Designing a nanobody against a phytoplasma DUF2963 protein

How does a binder grip a sheet of strands covered in tyrosines? Each offers a greasy ring and a polar hydroxyl, so shape and hydrogen bonding must be satisfied together. This site on the DUF2963 domain-containing protein of Paulownia witches'-broom phytoplasma posed that problem, with acidic and basic side chains nearby. All structures and binding outcomes here were computed, and none was checked by experiment.

Target sequence: MYSYDGKTIYSITEYDSKTRNLIKKTLYYSNGKISYITEYNPQTGNEIKYIAYKKDGKTIDSIIEYDPQIENRTKYTLYNSDGTIKMVQTF

Starting nanobody: QVQLVESGGGLVQAGGSLRLSCAASGYTPSRYFMGWFRQAPGKEREGVAAMNRRGTLILYADSVKGRFTISRDKGKNTVYLQMDSLKPEDTATYYCAASPFPFNVDLVDHWGQGTQVTVSS

The predicted pose of the binder on its target:
Amino acid sequence: MYSYDGKTIYSITEYDSKTRNLIKKTLYYSNGKISYITEYNPQTGNEIKYIAYKKDGKTIDSIIEYDPQIENRTKYTLYNSDGTIKMVQTF
Amino acid sequence: QVQLVESGGGLVQAGGSLRLSCAASGYTPSRYFMGWFRQAPGKEREGVAAMNRRGTLILYADSVKGRFTISRDKGKNTVYLQMDSLKPEDTATYYCAASPFPFNVDLVDHWGQGTQVTVSS
């Protein structure tokens, strides 16, 4: 599924065909490259992961991970451009 | 339309303190971060501190940990940056930002106009 402004795809949403729950939402920079992805648990529909990309749409900038079973357990990981970890913080 | 208005910048001697404020108007999604970036002349804009609306996720750049504190005001959509033990290398323009991710310049949806912080020796 797309949103469309005539030149740019701003988001694509994917659903599980049986449950109709969201499974993935992909958003794009104005340059047409992937900006971030939200991943969902297909059984519960709850958010589990957000992945941010740099402007190249290929290099991971940072990840936010949620545990929907354990409230307040969240992990933030920030990456260097070479893919090594710059910072990790667990909440 | 979201608008972010910073205040509280100025000139201060090394070792001193300043408190920046950012008043936000308009709507942002509940999971968004509000926070602060800074840019010194000739350098890239970098993240300083960020927090989500609930205050359950609070992040600091390593260079400011233990010296800076981000907080928010109940009842107003205002975020603060308390800056203690200031050093000359903290001299920069400080920008308030609203974004789905902390510390990613390219994903910031809304910027303030910036406030100057100058730390003299």

Numbering runs sequentially along each chain, not by an antibody scheme, and residues are the binder's unless marked as the target's. At the start, Phe101 in CDR3 lay against target Tyr36, Tyr50, Ile51, Ala52 and Ile64. CDR1 also met target Tyr50 and Ile64, while CDR2 reached target Gln89 and Phe91. A script chose the replacements, each time working from the best design so far.

Trial 1. Once P100R/F103Y was in CDR3, predicted affinity was essentially unchanged. Arg100 rested on target Tyr36 as proline had, while Tyr103 gave up phenylalanine's contact with target Met87. Gains and losses elsewhere may have cancelled, and the starting design was retained.

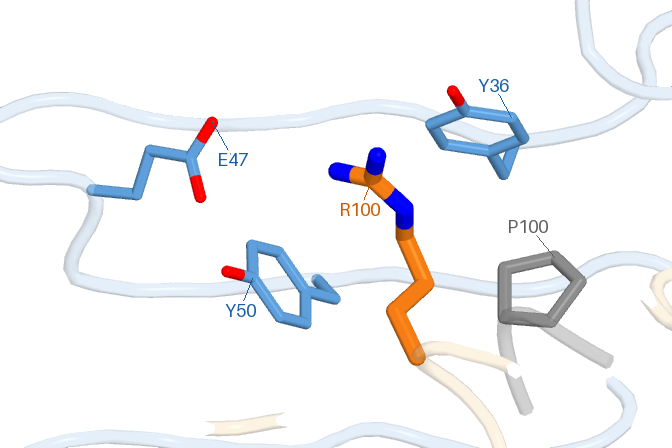
P100R is shown near target Tyr36, Glu47 and Tyr50, with the old side chain gray, the new one orange and target residues blue. The close-ups each come from a single predicted structure, whose polar contacts are dashed; some don't hold up in repeat predictions, and the text doesn't count them.

Trial 2. The R53I/L57F/P100R variant was expected to bind more strongly than the start, and it became the best design so far. In CDR2, Phe57 kept leucine's contact with target Phe91 and exchanged target Thr74 for Tyr76 and Gln89, plausibly because a broad ring suited this aromatic patch. Arg100 left target Tyr36 for Tyr50 and formed a salt bridge with target Glu47. Position 53 had no stable target contact before or after. No single replacement could be credited.

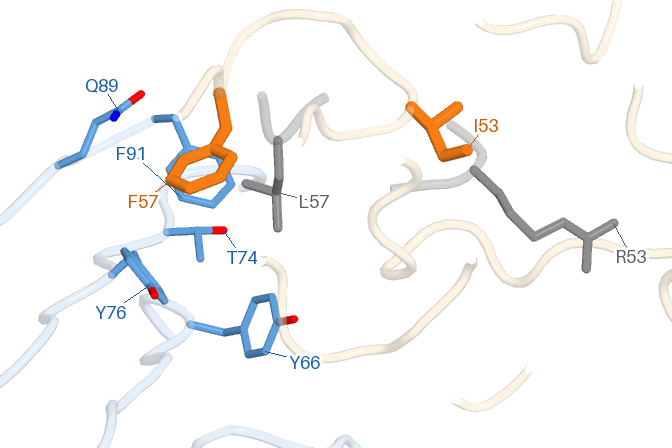
L57F and R53I are shown with target Tyr66, Thr74, Tyr76, Gln89 and Phe91.

Trial 3. For R31S/R54P/F101W, the prediction was a large regression from the best design so far. Arg31 in CDR1 had hydrogen-bonded to the backbone of target Glu47, and Arg54 in CDR2 had touched target Asn72. The variant could not be placed reliably on the target. Tryptophan may have been too bulky for Phe101's niche, though losing either arginine could also have mattered.

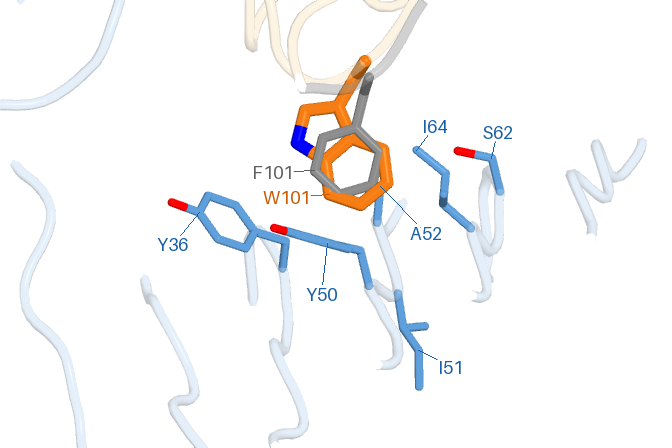
F101W is shown with target Tyr36, Tyr50, Ala52 and Ile64.

Trial 4. With R31K in the sequence, modelled affinity stayed about level. Lysine preserved the packing against target Tyr66 and replaced the hydrogen bond to the backbone of target Glu47 with a salt bridge to its side chain. Either long, positive residue seemed to serve, and Arg31 stayed.

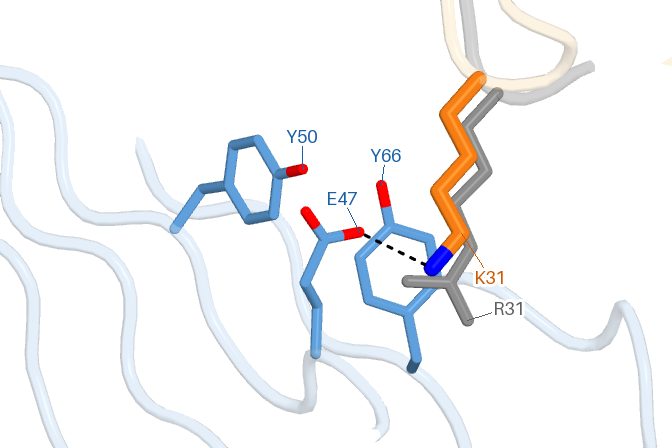
R31K is shown with target Glu47, Tyr50 and Tyr66.

Trial 5. The F33L/L59M/D106N variant was predicted to bind more weakly than the best design so far. In CDR1, Leu33 lost the ring's contacts with target Ile64 and Phe91, whereas Met59 in CDR2 still met target Tyr76 and Met87. In CDR3, Asn106 only grazed target Tyr29 and Lys55, where aspartate had nestled. Losing the ring, or the negative charge beside a lysine, could explain the decline.

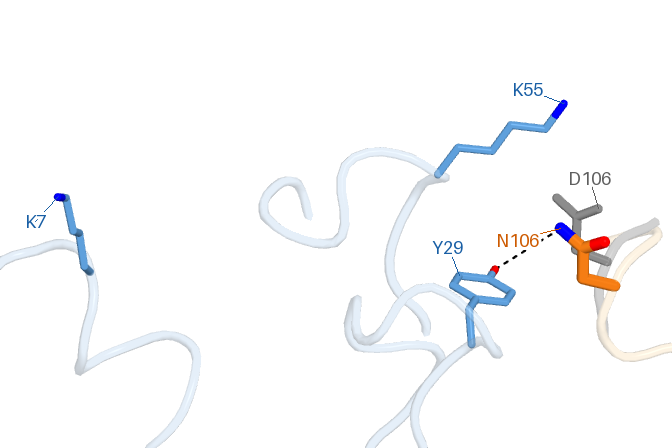
D106N is shown with target Lys7, Tyr29 and Lys55.

Trial 6. For F57Y/L59F/F101H, the computed result was a steep step backward. No trustworthy binding arrangement emerged, so the new contacts were unknown. Histidine put a smaller, more polar ring in Phe101's largely hydrophobic surroundings, while the other replacements added bulk near target Tyr76. Any of these might have been responsible.

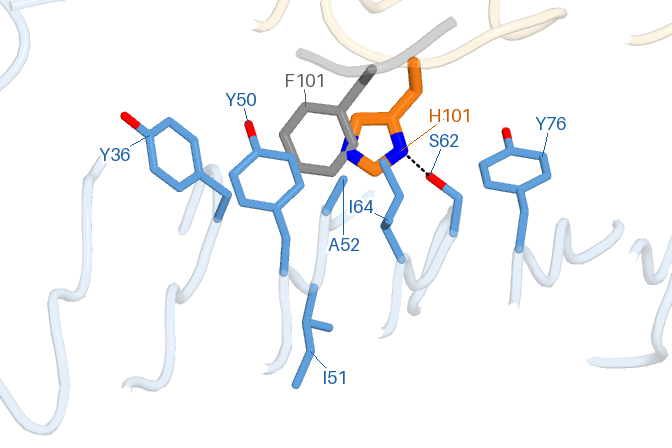
F101H is shown with target Tyr36, Tyr50, Ala52, Ile64 and Tyr76.

Trial 7. Once F57T was in place, predicted affinity was much lower. Phenylalanine had spanned target Tyr76, Gln89 and Phe91, but threonine reached only the last. Phe33 and Asn52 also lost their hold on target Phe91, and Phe33 left target Ile64. This lone replacement suggested that a large hydrophobic side chain here supported its neighbours' packing as well as its own.

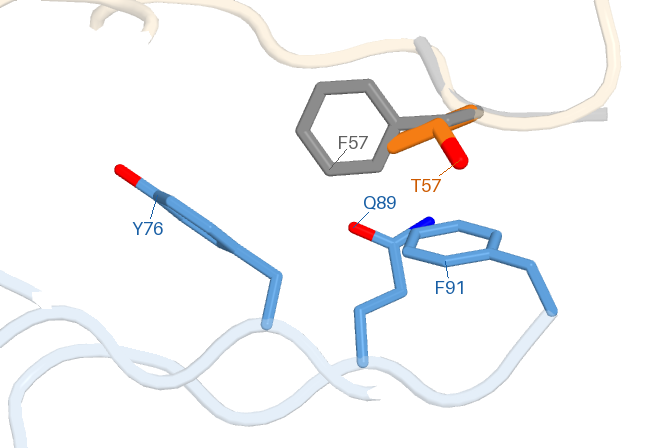
F57T is shown with target Tyr76, Gln89 and Phe91.

Trial 8. The I58T/P102I variant was expected to bind more tightly, and both replacements were carried forward. In CDR3, Ile102 kept proline's packing against target Tyr76 and added a backbone hydrogen bond to it, while Thr58 in CDR2 lost a backbone bond to target Gln89. Arg31 and Phe33 picked up target Arg73, as Phe33 and Asn52 left target Phe91. Removing proline's constraint may have let CDR3 settle, although Pro102 had also bonded to target Tyr76 at the start, and neither replacement was tested alone.

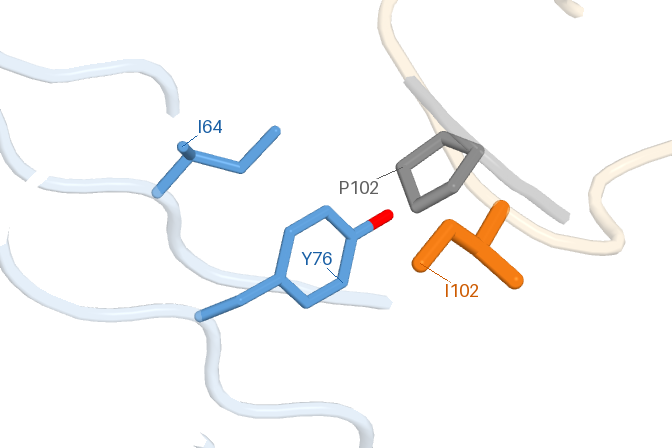
P102I is shown with target Ile64 and Tyr76.

Trial 9. For S99G, the prediction was an improvement, making this the best design so far. Neither serine nor glycine at this CDR3 position steadily touched the target, so direct contact did not explain the gain. Elsewhere, Phe33 and Asn52 regained target Phe91 and Arg54 regained target Asn72, while the contacts with target Arg73 disappeared. Glycine's backbone freedom perhaps helped the loops seat themselves.

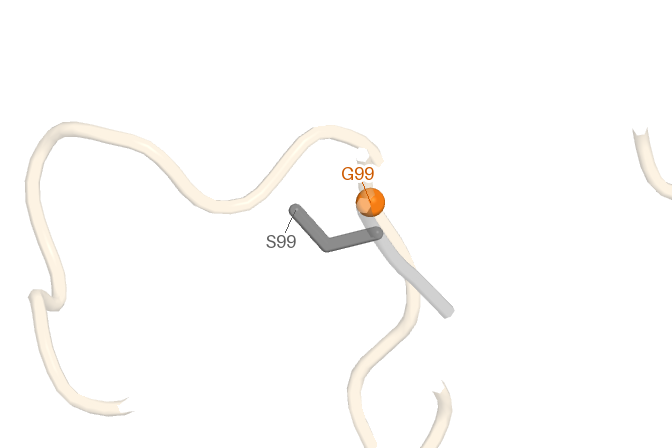
S99G is shown, with no target residue close enough to draw.

Trial 10. With L107G in CDR3, computed affinity fell sharply. Leu107 had leaned on target Tyr29 and Asp61, and without its side chain the complex could not be modelled with confidence. Glycine probably removed useful packing and may also have loosened the loop.

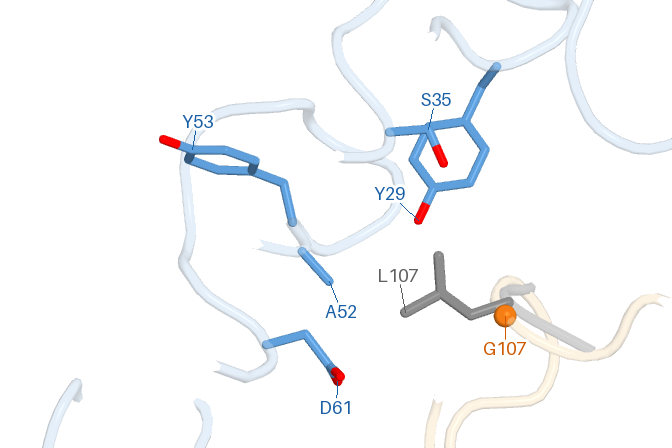
L107G is laid onto the earlier design's pose, near target Tyr29, Tyr53 and Asp61.

Trial 11. The R54K/T58P/L107R variant was predicted to bind far more weakly. Lys54 lost arginine's contact with target Asn72. Thr58 had by now recovered the backbone bond to target Gln89, and proline, which lacks an amide hydrogen, did not keep it. Arg107 traded leucine's packing for hydrogen bonds to target Ser35 and Tyr53 and contact with target Ala52, while Phe101 slipped off target Tyr36. The new polar contacts apparently could not repay these losses.

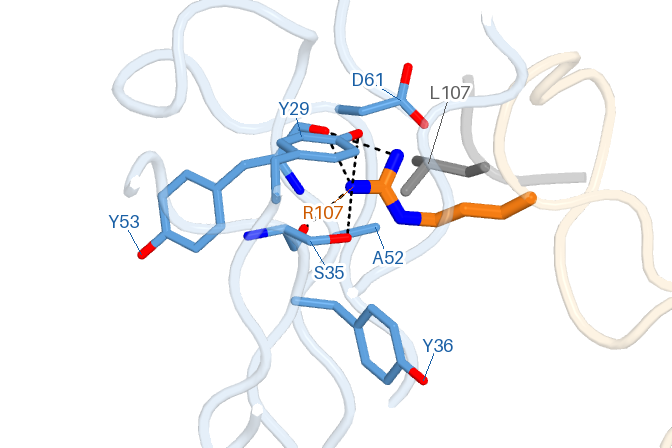
L107R is shown with target Tyr29, Ser35, Ala52, Tyr53 and Asp61.

Trial 12. For N52S/R100S/I102M, the modelled outcome was a major setback. Ser52 in CDR2 no longer reached target Phe91. Arg100 had hydrogen-bonded to target Tyr36 and lain against both it and target Tyr50, whereas serine merely brushed target Ile64. Met102 preserved isoleucine's contacts with target Tyr76, so the two shortened side chains were the likelier causes.

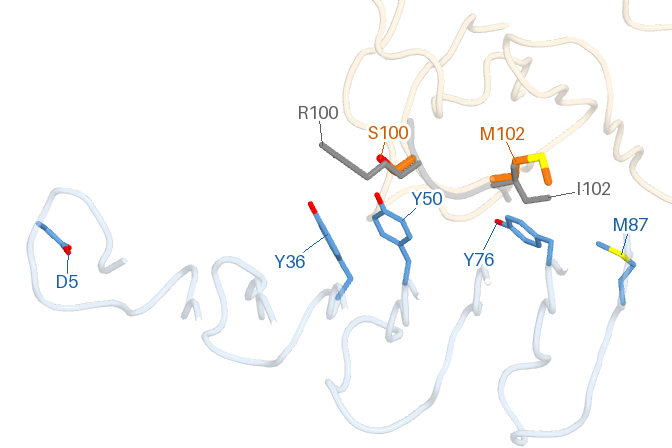
R100S and I102M are shown with target Tyr36, Tyr50, Tyr76 and Met87.

Trial 13. Once F33Y/N104Y/L107Y was in the sequence, expected affinity was far lower, and no dependable complex was found. Previously, Phe33 had met target Tyr76 and Phe91, Asn104 in CDR3 had hydrogen-bonded to target Asp61, and Leu107 had sat against that same aspartate. Two new rings may have crowded this corner, though the hydroxyl added at position 33 could not be excluded.

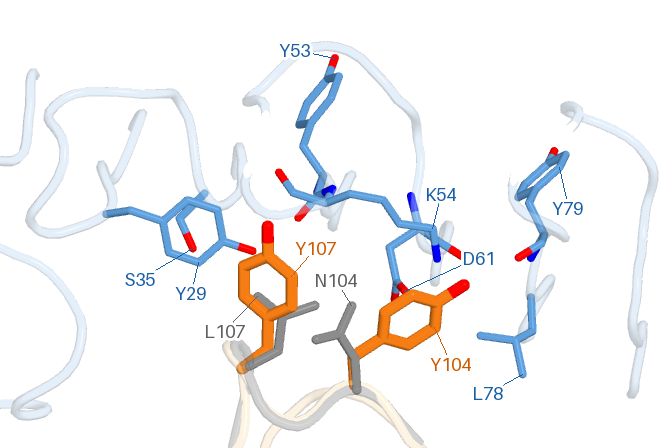
L107Y and N104Y are laid onto the earlier design's pose, near target Tyr29, Lys54, Asp61 and Leu78.

Trial 14. The R100N/D106T variant was expected to show much weaker binding than the best design so far. It removed the arginine lying on target Tyr36 and Tyr50, along with the aspartate that now formed a salt bridge with target Lys55. Its position on the target was too uncertain to interpret, but short, neutral side chains presumably lacked the reach or charge for those roles.

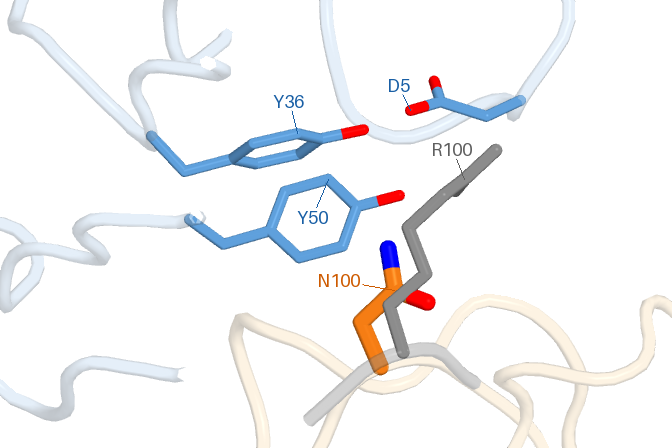
R100N is laid onto the earlier design's pose, near target Asp5, Tyr36 and Tyr50.

Trial 15. For I102G, the prediction was a severe regression, with no convincing fit to the target. Isoleucine had offered target Tyr76 both packing and a backbone hydrogen bond. Glycine could in principle still make that bond, so the loss pointed to missing side-chain surface or excess flexibility. Proline, isoleucine and methionine had all supplied such a surface.

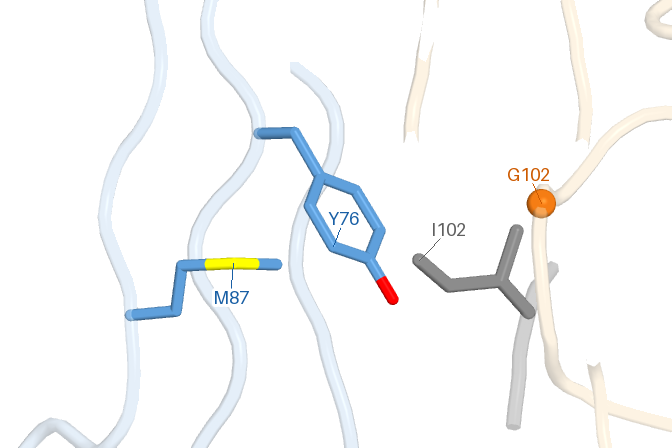
I102G is shown with target Tyr76 and Met87.

Trial 16. With F101W/D106Y in place, predicted affinity dropped greatly, and the binding geometry was unresolved. Phe101 had fitted among target Tyr36, Tyr50, Ala52 and Ile64, and Asp106 had paired with target Lys55. Tryptophan again may have been oversized, but the simultaneous loss of charge left the cause open.

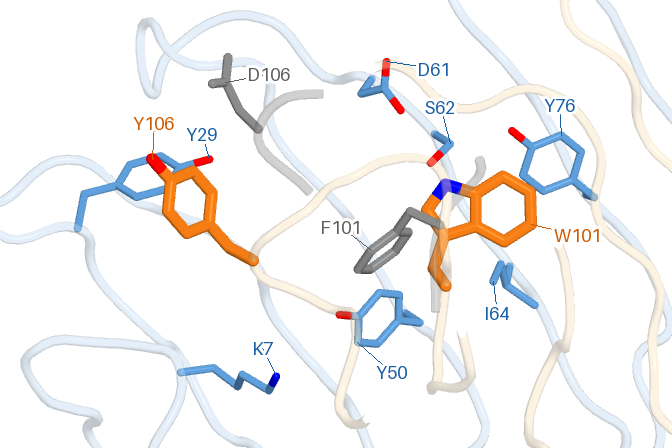
F101W and D106Y are shown with target Tyr29, Tyr50, Asp61 and Ile64.

The best design overall came from trial 9 and carried R53I/L57F/I58T/S99G/P100R/P102I. It was predicted to bind far better than the start, with a confidently modelled interface.

Final sequence: QVQLVESGGGLVQAGGSLRLSCAASGYTPSRYFMGWFRQAPGKEREGVAAMNIRGTFTLYADSVKGRFTISRDKGKNTVYLQMDSLKPEDTATYYCAAGRFIFNVDLVDHWGQGTQVTVSS

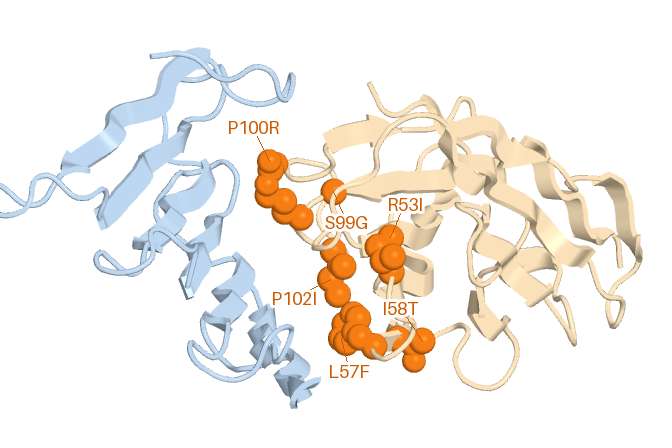
The final complex is shown with the target pale blue, the binder pale orange and side chains that differ from the start as orange spheres.

So what did this target want? The predictions favored hydrophobic side chains laid against its exposed rings. Single replacements gave the clearest evidence: Phe57 against target Met87, Gln89 and Phe91, Ile102 against target Tyr76, and Leu107 against target Tyr29. Phenylalanines at 33 and 101 also appeared to carry the interface, although they were only ever changed alongside other residues.

Around that core, the predictions favored matched polar partners: arginine or lysine at 31 for target Glu47 and, less certainly, Arg100 for target Tyr36 and Tyr50, Asn104 for target Asp61, and Asp106 for target Lys55. They argued against cutting back the side chains at 57, 102 or 107, and against combinations that resized Phe101 or neutralized Asp106. Glycine was favored at 99, which had no steady contact to lose, and disfavored where it stripped packing from the target's tyrosines.